# Editing an antibody against ferredoxin

The target is ferredoxin: MSSLTCSLVKERCIACGLCAVYAPEIFDYDEEGIVLFTQEPTSTHQYIANDQYDATLKAYQKCPVRAILIEKE

The starting antibody Fv, numbered sequentially along its heavy (H:) and light (L:) chains, is: VH: QVQLVESGGGVVQPGRSLRLSCAASGFTVSDIFMHWVRQAPGKGLEWVAVIIYLTGKKYYTDSVKGRFTISRDNSKNTLYLQMNTLRAEDTAVYYCARHDTETYDYGSMLLDVWGKGTTVTVSS VL: DIQMTQSPSSLSASVGDRVTITCRASQSLYNPVNWYQQKPGKAPKLLIYANDNLESGVPSRFSGSGSGTDFTLTISSLQPEDFATYYCQQNDGIPITFGGGTKVEIK

Predicted starting complex, target first:
């Protein structure tokens, strides 16, 4: 079964706030505004539920730096 | 029509301060990324600073950290660059530029609109 | 920081020539590069974004390509209005950085 995996490169994040604009159920921010996963705040990898694929892809596309990476399996 | 107009350039001595302004029309500065880019005489382009519209976070090139401050006044639709402790190597034409995250499907930091620039000369 | 090495630094060409300008990044880039055109005494103008997308109003004789560390801008048939300086720009992270520029001059 195909799945979407999202990875965070936190050192690239510029605290722009766009991730949660496009995918509010997936992304949140630490105290410095650096991206994290809402459900797994300490993880840098998460499998993305099917109903969140489009939102996550949009956040990836709109990120002004490459702090969000995606991989389809 | 979208337009950016810089002002505040001039000739100043090393160690002095100068404040640049960038008046925007045709869009709202608090809705997009705003940048300063400079160009020393006869040289290439050097990115200087960005202010992040959504969070207000600010980032600077290493050579200006601690001396320059980017800011905006949303009521005046104006971007600023406060330049303190100026050095001869700060001599350049300073451009403001915008990056519109809504129009382009790709969020790459592309600078789609530039001002005409304002000249800063730092010399004794 | 990511350095962009642009070559050549200058070139002389005739109207109608095919011109190729290259940029090499100091590390592999995830984001495609952007290209700017600057005429003397003017501000830079966005020419190509995300490697190969022409900004509105840019003639089809301009094209871009590349991935990883190697990127090119091509002018298929040089026109008189194309004599300018061209810059590539990376945006994989802050600071964003530009190539050193390529000045295209009339032969």
């Amino acid at each position: 079964m195909s799945s979407l995996t999202c990875s965070l490169v936190k050192e690239r994040c510029i605290a722009c706030g766009l991730c949660a604009v496009y995918a509010p159920e997936i992304f949140d921010y630490d105290e410095e505004g650096i991206v994290l996963f809402t459900q797994e705040p300490t993880s840098t990898h998460q499998y993305i539920a099917n109903d969140q694929y489009d939102a996550t892809l949009k956040a990836y596309q709109k990120c002004p730096v490459r702090a969000i990476l995606i991989e389809k399996e | 029509q979208v337009q950016l107009v810089e002002s505040g350039g001039g000739v100043v001595q090393p160690g002095r301060s100068l404040r640049l302004s960038c008046a925007a029309s045709g869009f709202t500065v608090s809705d997009i990324f705003m940048h300063w880019v400079r160009q020393a005489p006869g040289k290439g382009l050097e990115w200087v600073a960005v202010i992040i519209y959504l969070t207000g976070k600010k980032y600077y090139t290493d050579s200006v950290k601690g001396r320059f401050t980017i800011s905006r006044d949303n009521s005046k639709n104006t971007l600023y660059l406060q330049m303190n402790t100026l050095r001869a190597e700060d001599t350049a034409v300073y451009y403001c530029a915008r990056h519109d995250t809504e129009t382009y499907d790709y969020g790459s930091m592309l600078l789609d609109v530039w001002g005409k620039g304002t000249t800063v000369t730092v010399s004794s | 920081d990511i350095q962009m090495t642009q070559s050549p630094s200058s070139l002389s060409a005739s109207v109608g020539d095919r011109v190729t300008i290259t940029c090499r990044a100091s590390q592999s880039l995830y984001n495609p590069v952007n290209w700017y055109q600057q005429k003397p005494g003017k501000a830079p103008k966005l020419l190509i974004y995300a490697n190969d997308n022409l900004e509105s109003g840019v003639p089809s004789r301009f094209s871009g390509s590349g991935s990883g560390t190697d990127f090119t801008l091509t002018i298929s048939s040089l026109q008189p209005e194309d004599f300018a300086t061209y810059y590539c720009q990376q945006n994989d992270g802050i600071p964003i950085t530009f190539g050193g520029g390529t000045k295209v001059e009339i032969k």

Every structure and binding outcome here is computed rather than measured.

## Variant 1

Q: How would you categorise H:K57->D, in CDR-H2: affinity-enhancing, reducing or neutral?

A: Affinity-reducing, by prediction. The lysine rests against target A15 and hydrogen-bonds to the backbone of target E32. A short, negative aspartate probably cannot reach as far and may repel E32, though the variant's pose is too uncertain to tell. The start remains the working design.

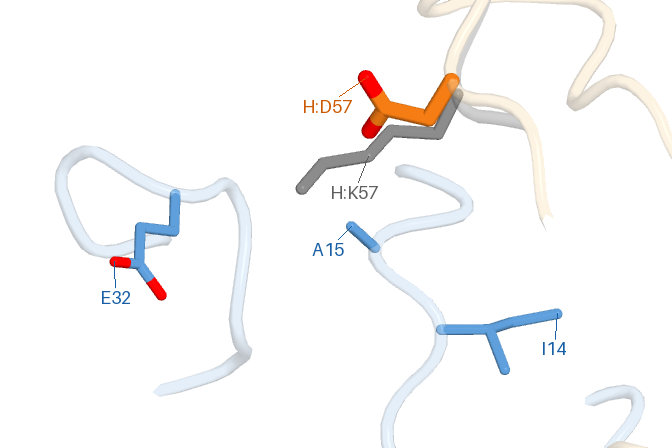
H:K57->D laid onto the earlier pose by target I14, A15 and E32, with the old side chain gray, the new one orange and the target blue. Here and below, any dashes link polar atoms that lie close in one sampled model; the description keeps to bonds found in a majority of the models.

## Variant 2

Q: What does H:G107->Q, in CDR-H3, do to binding?

A: Nothing notable; predicted binding holds steady. Glutamine keeps glycine's backbone hydrogen bond with target Q61, adds one to Y60, and packs against Y60 and R66. The extra contacts bring no clear benefit, and glycine stays.

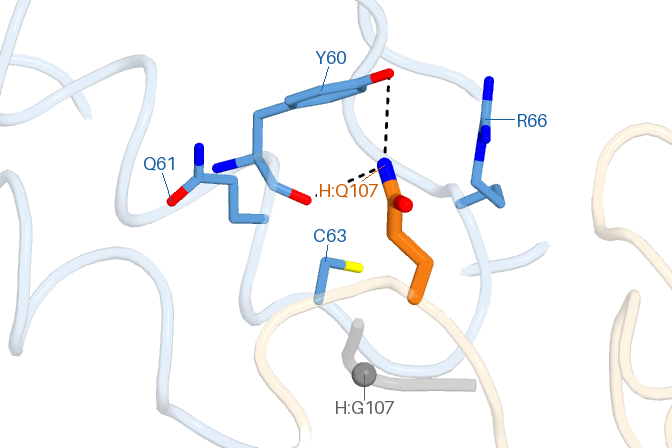
H:G107->Q by target Y60, Q61, C63 and R66, with the old binder laid onto the new pose.

## Variant 3

Q: With L:D92->F, in CDR-L3, does the binder hold the target more tightly?

A: Yes, more tightly, as modelled. Aspartate only grazes target R12 and V65, while phenylalanine packs against R12, as aromatic rings often do with arginine. The gain may be partly indirect: H:D105 now forms salt bridges with target K58 and K62, and the H:E102 backbone bonds to K62. This becomes the working design.

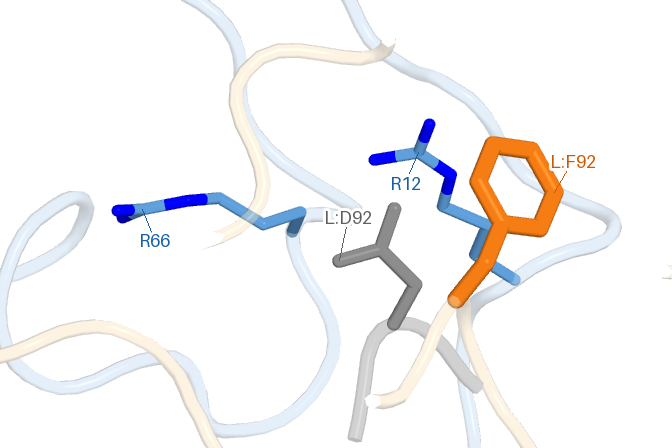
L:D92->F beside target R12 and R66.

## Variant 4

Q: Do H:Y59->T (CDR-H2) and L:P32->G (CDR-L1) together reduce affinity?

A: Yes, predicted affinity decreases. The tyrosine lies against target I14 and hydrogen-bonds to its backbone, and the proline packs against target R66. Neither smaller replacement keeps a lasting contact, and L:N91 loses its bond to the backbone of target P64. Either edit could be responsible, and both are dropped.

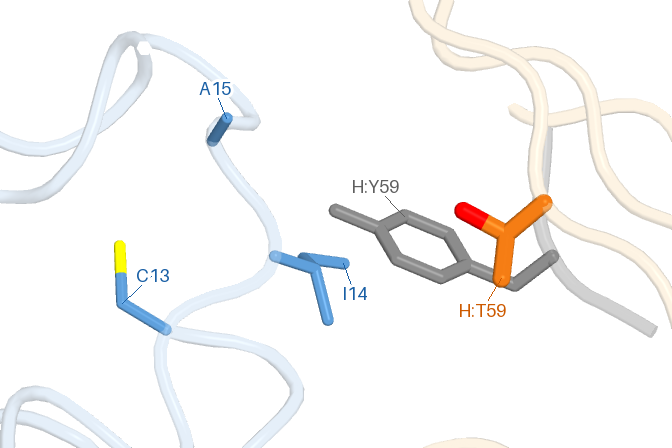
H:Y59->T beside target C13, I14 and A15.

## Variant 5

Q: True or false: H:L54->E (CDR-H2) with H:S108->T (CDR-H3) makes a weaker binder.

A: True, it is predicted to be weaker. Leucine covers target G17 and L18, whereas glutamate just brushes C16. Position 108 skims target C63 and P64 either way. A charge on a nonpolar patch is the likelier culprit, though it is not tested alone. Neither edit is kept.

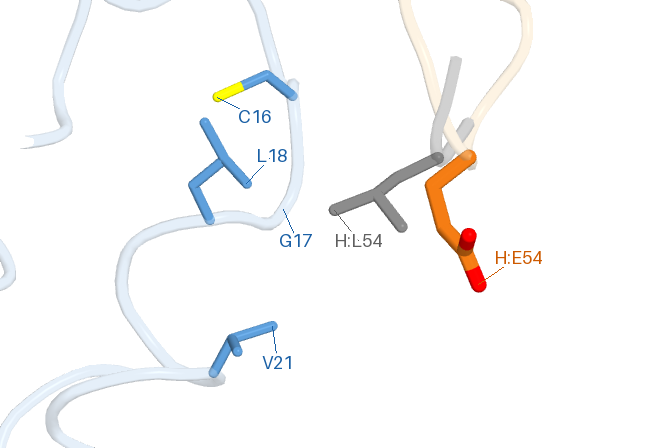
H:L54->E beside target C16, G17, L18 and V21.

## Variant 6

Q: Does H:G107->N leave affinity intact?

A: Yes, computed affinity is intact. Asparagine retains the backbone bond with target Q61, adds hydrogen bonds to K62 and R66, and packs against K62 and P64. Meanwhile, H:D105 loses its salt bridge to K62, so gains and losses may cancel. Glycine stays.

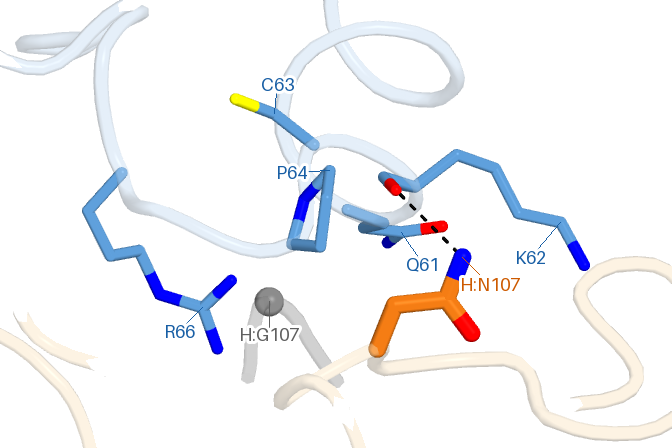
H:G107->N among target Q61, K62, C63, P64 and R66.

## Variant 7

Q: Is H:Y53->K (CDR-H2) with H:S108->L affinity-enhancing, reducing or neutral?

A: The prediction is affinity-reducing. Lysine packs against target L18 as tyrosine does, and leucine reaches target R66, which serine does not. However, both H:D105 salt bridges vanish. The bulkier leucine may shift CDR-H3, or lysine may suit L18 poorly. The pair is discarded.

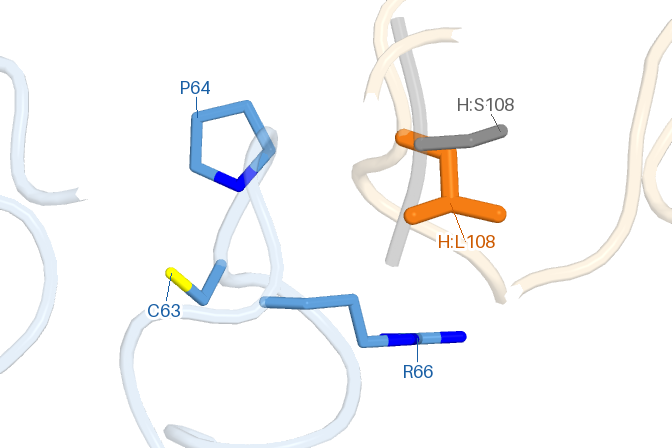
H:S108->L near target C63, P64 and R66.

## Variant 8

Q: What does H:Y106->D (CDR-H3), combined with the reversion L:F92->D, do to binding?

A: Modelled binding barely changes. H:D106 forms a salt bridge with target R66, which the tyrosine only grazes. The packing of L:F92 on target R12 goes, as do both H:D105 salt bridges. Since phenylalanine helped on its own, the new charge pair plausibly offsets its removal. The working design is unchanged.

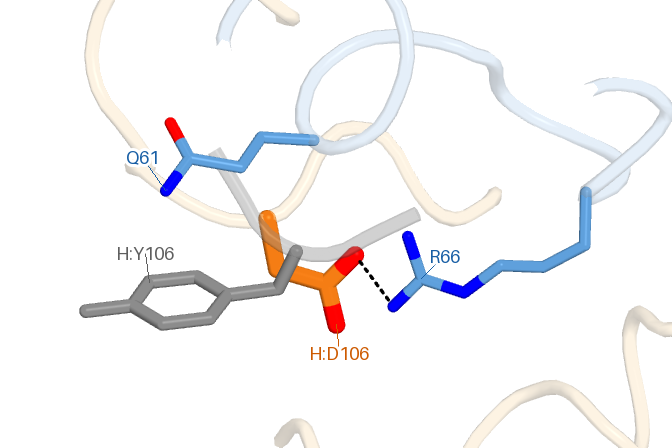
H:Y106->D beside target Q61 and R66.

## Variant 9

Q: Does the H:F33->K variant, edited in CDR-H1, bind more tightly than the working design?

A: No, far less tightly, according to the prediction. Phenylalanine sits against target L18 and P64, both hydrophobic. With lysine, no reliable pose emerges. Burying a charge in place of that ring is probably costly, and phenylalanine stays.

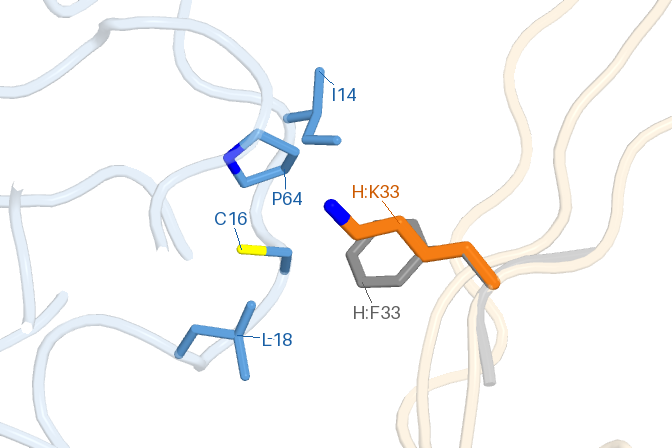
H:F33->K laid onto the earlier pose, near target I14, C16, L18 and P64.

## Variant 10

Q: Do H:I52->V (CDR-H2) and L:N31->R (CDR-L1) reduce affinity?

A: Yes, expected affinity falls. Valine keeps isoleucine's contacts with target I14 and C16, with less bulk. Where asparagine skims target R12 and R66, arginine bonds to the C63 backbone but presses its positive charge against R66. L:N91 also loses its bond to target P64. Repulsion, thinner packing or both may be at work, and neither edit is kept.

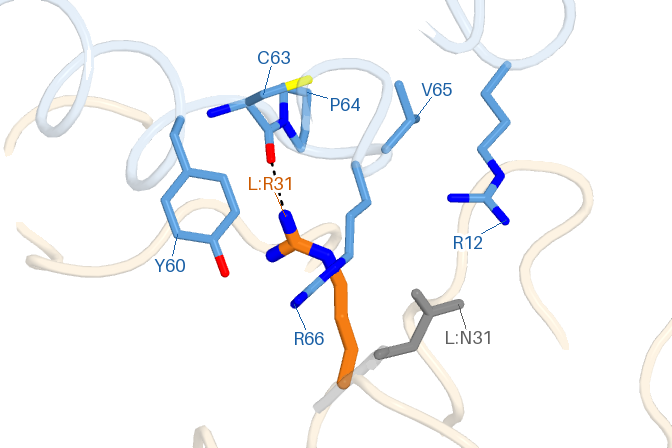
L:N31->R near target R12, Y60, C63, P64, V65 and R66.

## Variant 11

Q: True or false: H:I52->L weakens binding.

A: False, it is predicted to bind more strongly. Both isomers pack against target I14 and C16, and H:K57 even loses its packing on target A15, so the contacts don't explain the gain. Leucine's shape may simply fit better. It joins the working design.

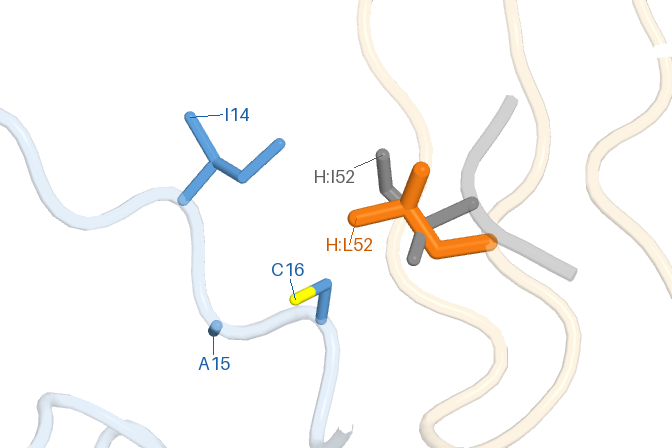
H:I52->L beside target I14, A15 and C16.

## Variant 12

Q: Does H:G107->Q with L:P95->S (CDR-L3) leave affinity where it is?

A: No, predicted affinity increases. Glutamine keeps the backbone bond with target Q61, packs against K62 and adds hydrogen bonds to K62 and R66. Neighbouring H:Y106 now engages target Y60 and Q61. L:95 has no stable target contact as either residue. Glutamine alone was neutral in an earlier background, so neither edit can claim the credit. Both are carried forward.

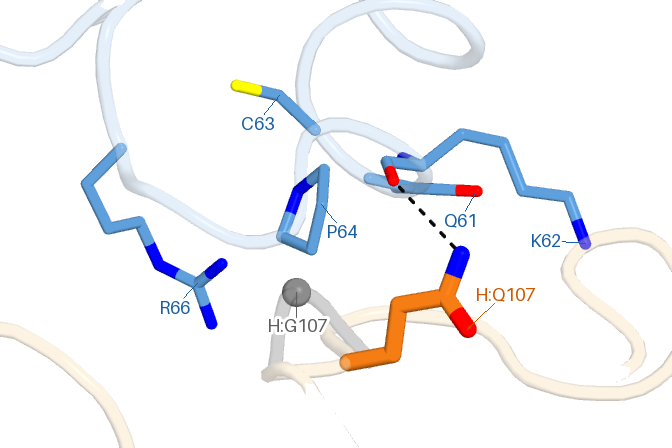
H:G107->Q among target Q61, K62, C63, P64 and R66.

## Variant 13

Q: How would you categorise H:I32->A (CDR-H1) with L:N91->S (CDR-L3)?

A: Strongly affinity-reducing, as computed. The shorter serine loses asparagine's hydrogen bond to the backbone of target P64, and H:Y106 gives up contacts with target Y60 and Q61. H:32 makes no lasting target contact before or after, though isoleucine might support the loop bearing H:F33. Both edits are dropped.

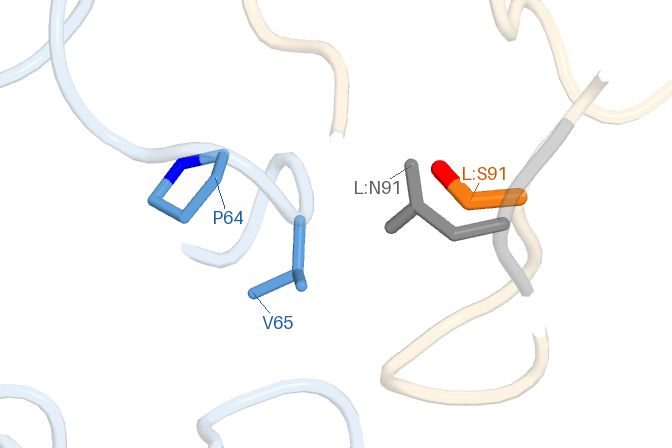
L:N91->S beside target P64 and V65.

## Variant 14

Q: What does L:N31->T do to binding?

A: It weakens predicted binding. In the current working design, asparagine hydrogen-bonds to the backbone of target P64 and packs against V65. Threonine touches V65 and R66 but lacks that bond, and several CDR-H3 contacts rearrange. The amide seems more useful than extra packing, and asparagine stays.

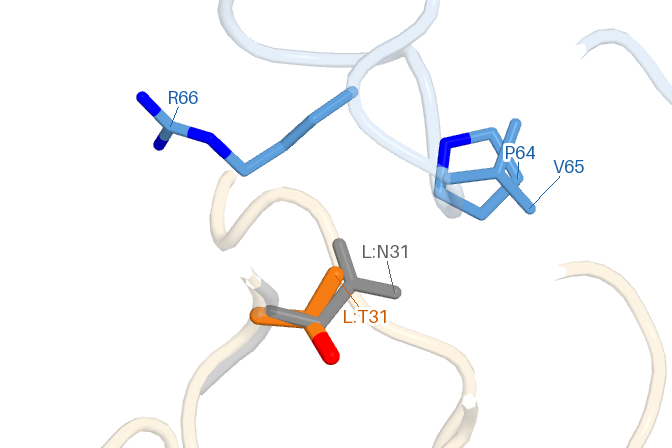
L:N31->T beside target P64, V65 and R66.

## Variant 15

Q: Does H:T103->E, in CDR-H3, give a tighter binder?

A: No, the modelled binding is less tight. Like threonine, glutamate only brushes target K62, and it forms no salt bridge. H:D105 loses its bridge to K62 and H:Y104 its backbone bond, suggesting that the added acid unsettles the loop. Threonine stays.

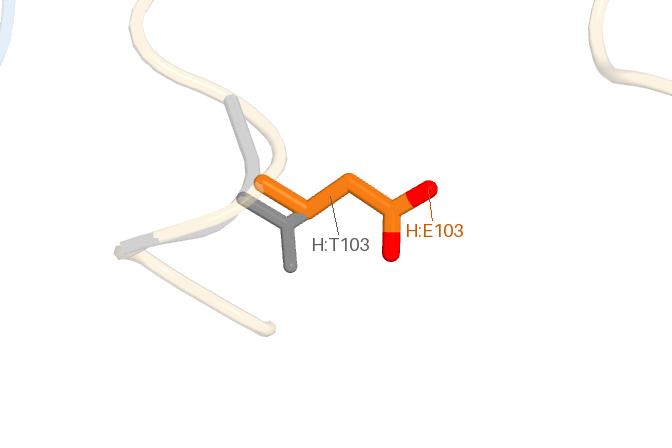
H:T103->E, with no target residue near enough to draw.

## Variant 16

Q: Do L:N31->T and L:N91->S together reduce affinity?

A: Yes, affinity is predicted to decrease. Both asparagine bonds to the backbone of target P64 disappear, leaving threonine against R66 and serine grazing P64. H:Q107 also loses its backbone bond with target Q61. L:N31->T already hurts alone, so serine's share is unclear. Neither is kept.

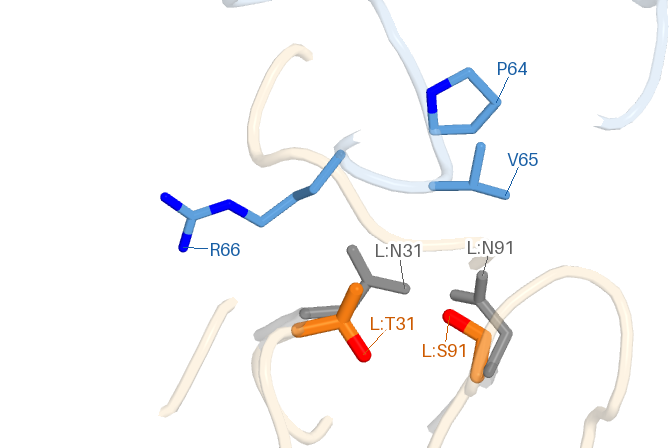
L:N31->T and L:N91->S beside target P64, V65 and R66.

## What ferredoxin wants from a binder

The best design is variant 12, carrying H:I52->L, H:G107->Q, L:D92->F and L:P95->S. It has a confidently modelled interface and is predicted to bind far better than the start.

Its sequence is: VH: QVQLVESGGGVVQPGRSLRLSCAASGFTVSDIFMHWVRQAPGKGLEWVAVILYLTGKKYYTDSVKGRFTISRDNSKNTLYLQMNTLRAEDTAVYYCARHDTETYDYQSMLLDVWGKGTTVTVSS VL: DIQMTQSPSSLSASVGDRVTITCRASQSLYNPVNWYQQKPGKAPKLLIYANDNLESGVPSRFSGSGSGTDFTLTISSLQPEDFATYYCQQNFGISITFGGGTKVEIK

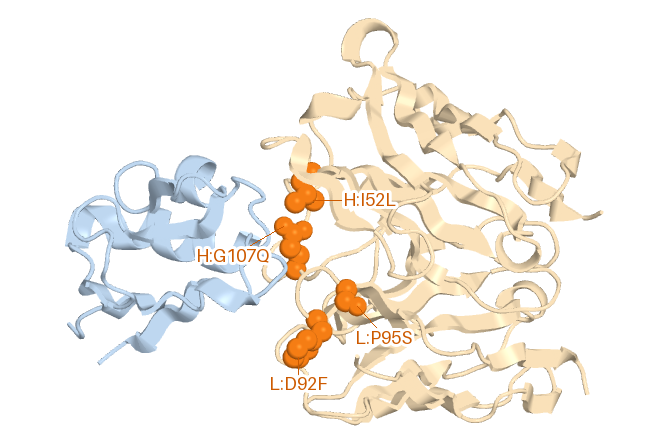
The final complex, with the target pale blue, the binder pale orange and side chains that differ from the start as orange spheres.

The predictions favor hydrophobic cover over target I14, C16, G17, L18 and P64, supplied by H:F33, H:L52, H:L54, H:M109 and L:I94. At its edge, H:T55 and H:Y59 offer hydroxyls to the target backbone at A15 and I14.

On the basic side, they favor an acid at H:105 facing target K58 and K62, with H:Y106, H:Q107 and the CDR-H3 backbone bonding around Q61, K62 and R66. The amides of L:N31 and L:N91 hold the backbone of target P64, while aromatic L:Y30 lies against R12 and R66. Phenylalanine is preferred to aspartate at L:92, although its own contact does not persist in the final model.

Above all, the predictions argue against lysine at H:33. They also disfavor acids at H:57 and H:103, and threonine at L:31. Paired edits suggest, less firmly, avoiding charge at H:54, arginine beside target R66, and smaller side chains at H:59 or L:91.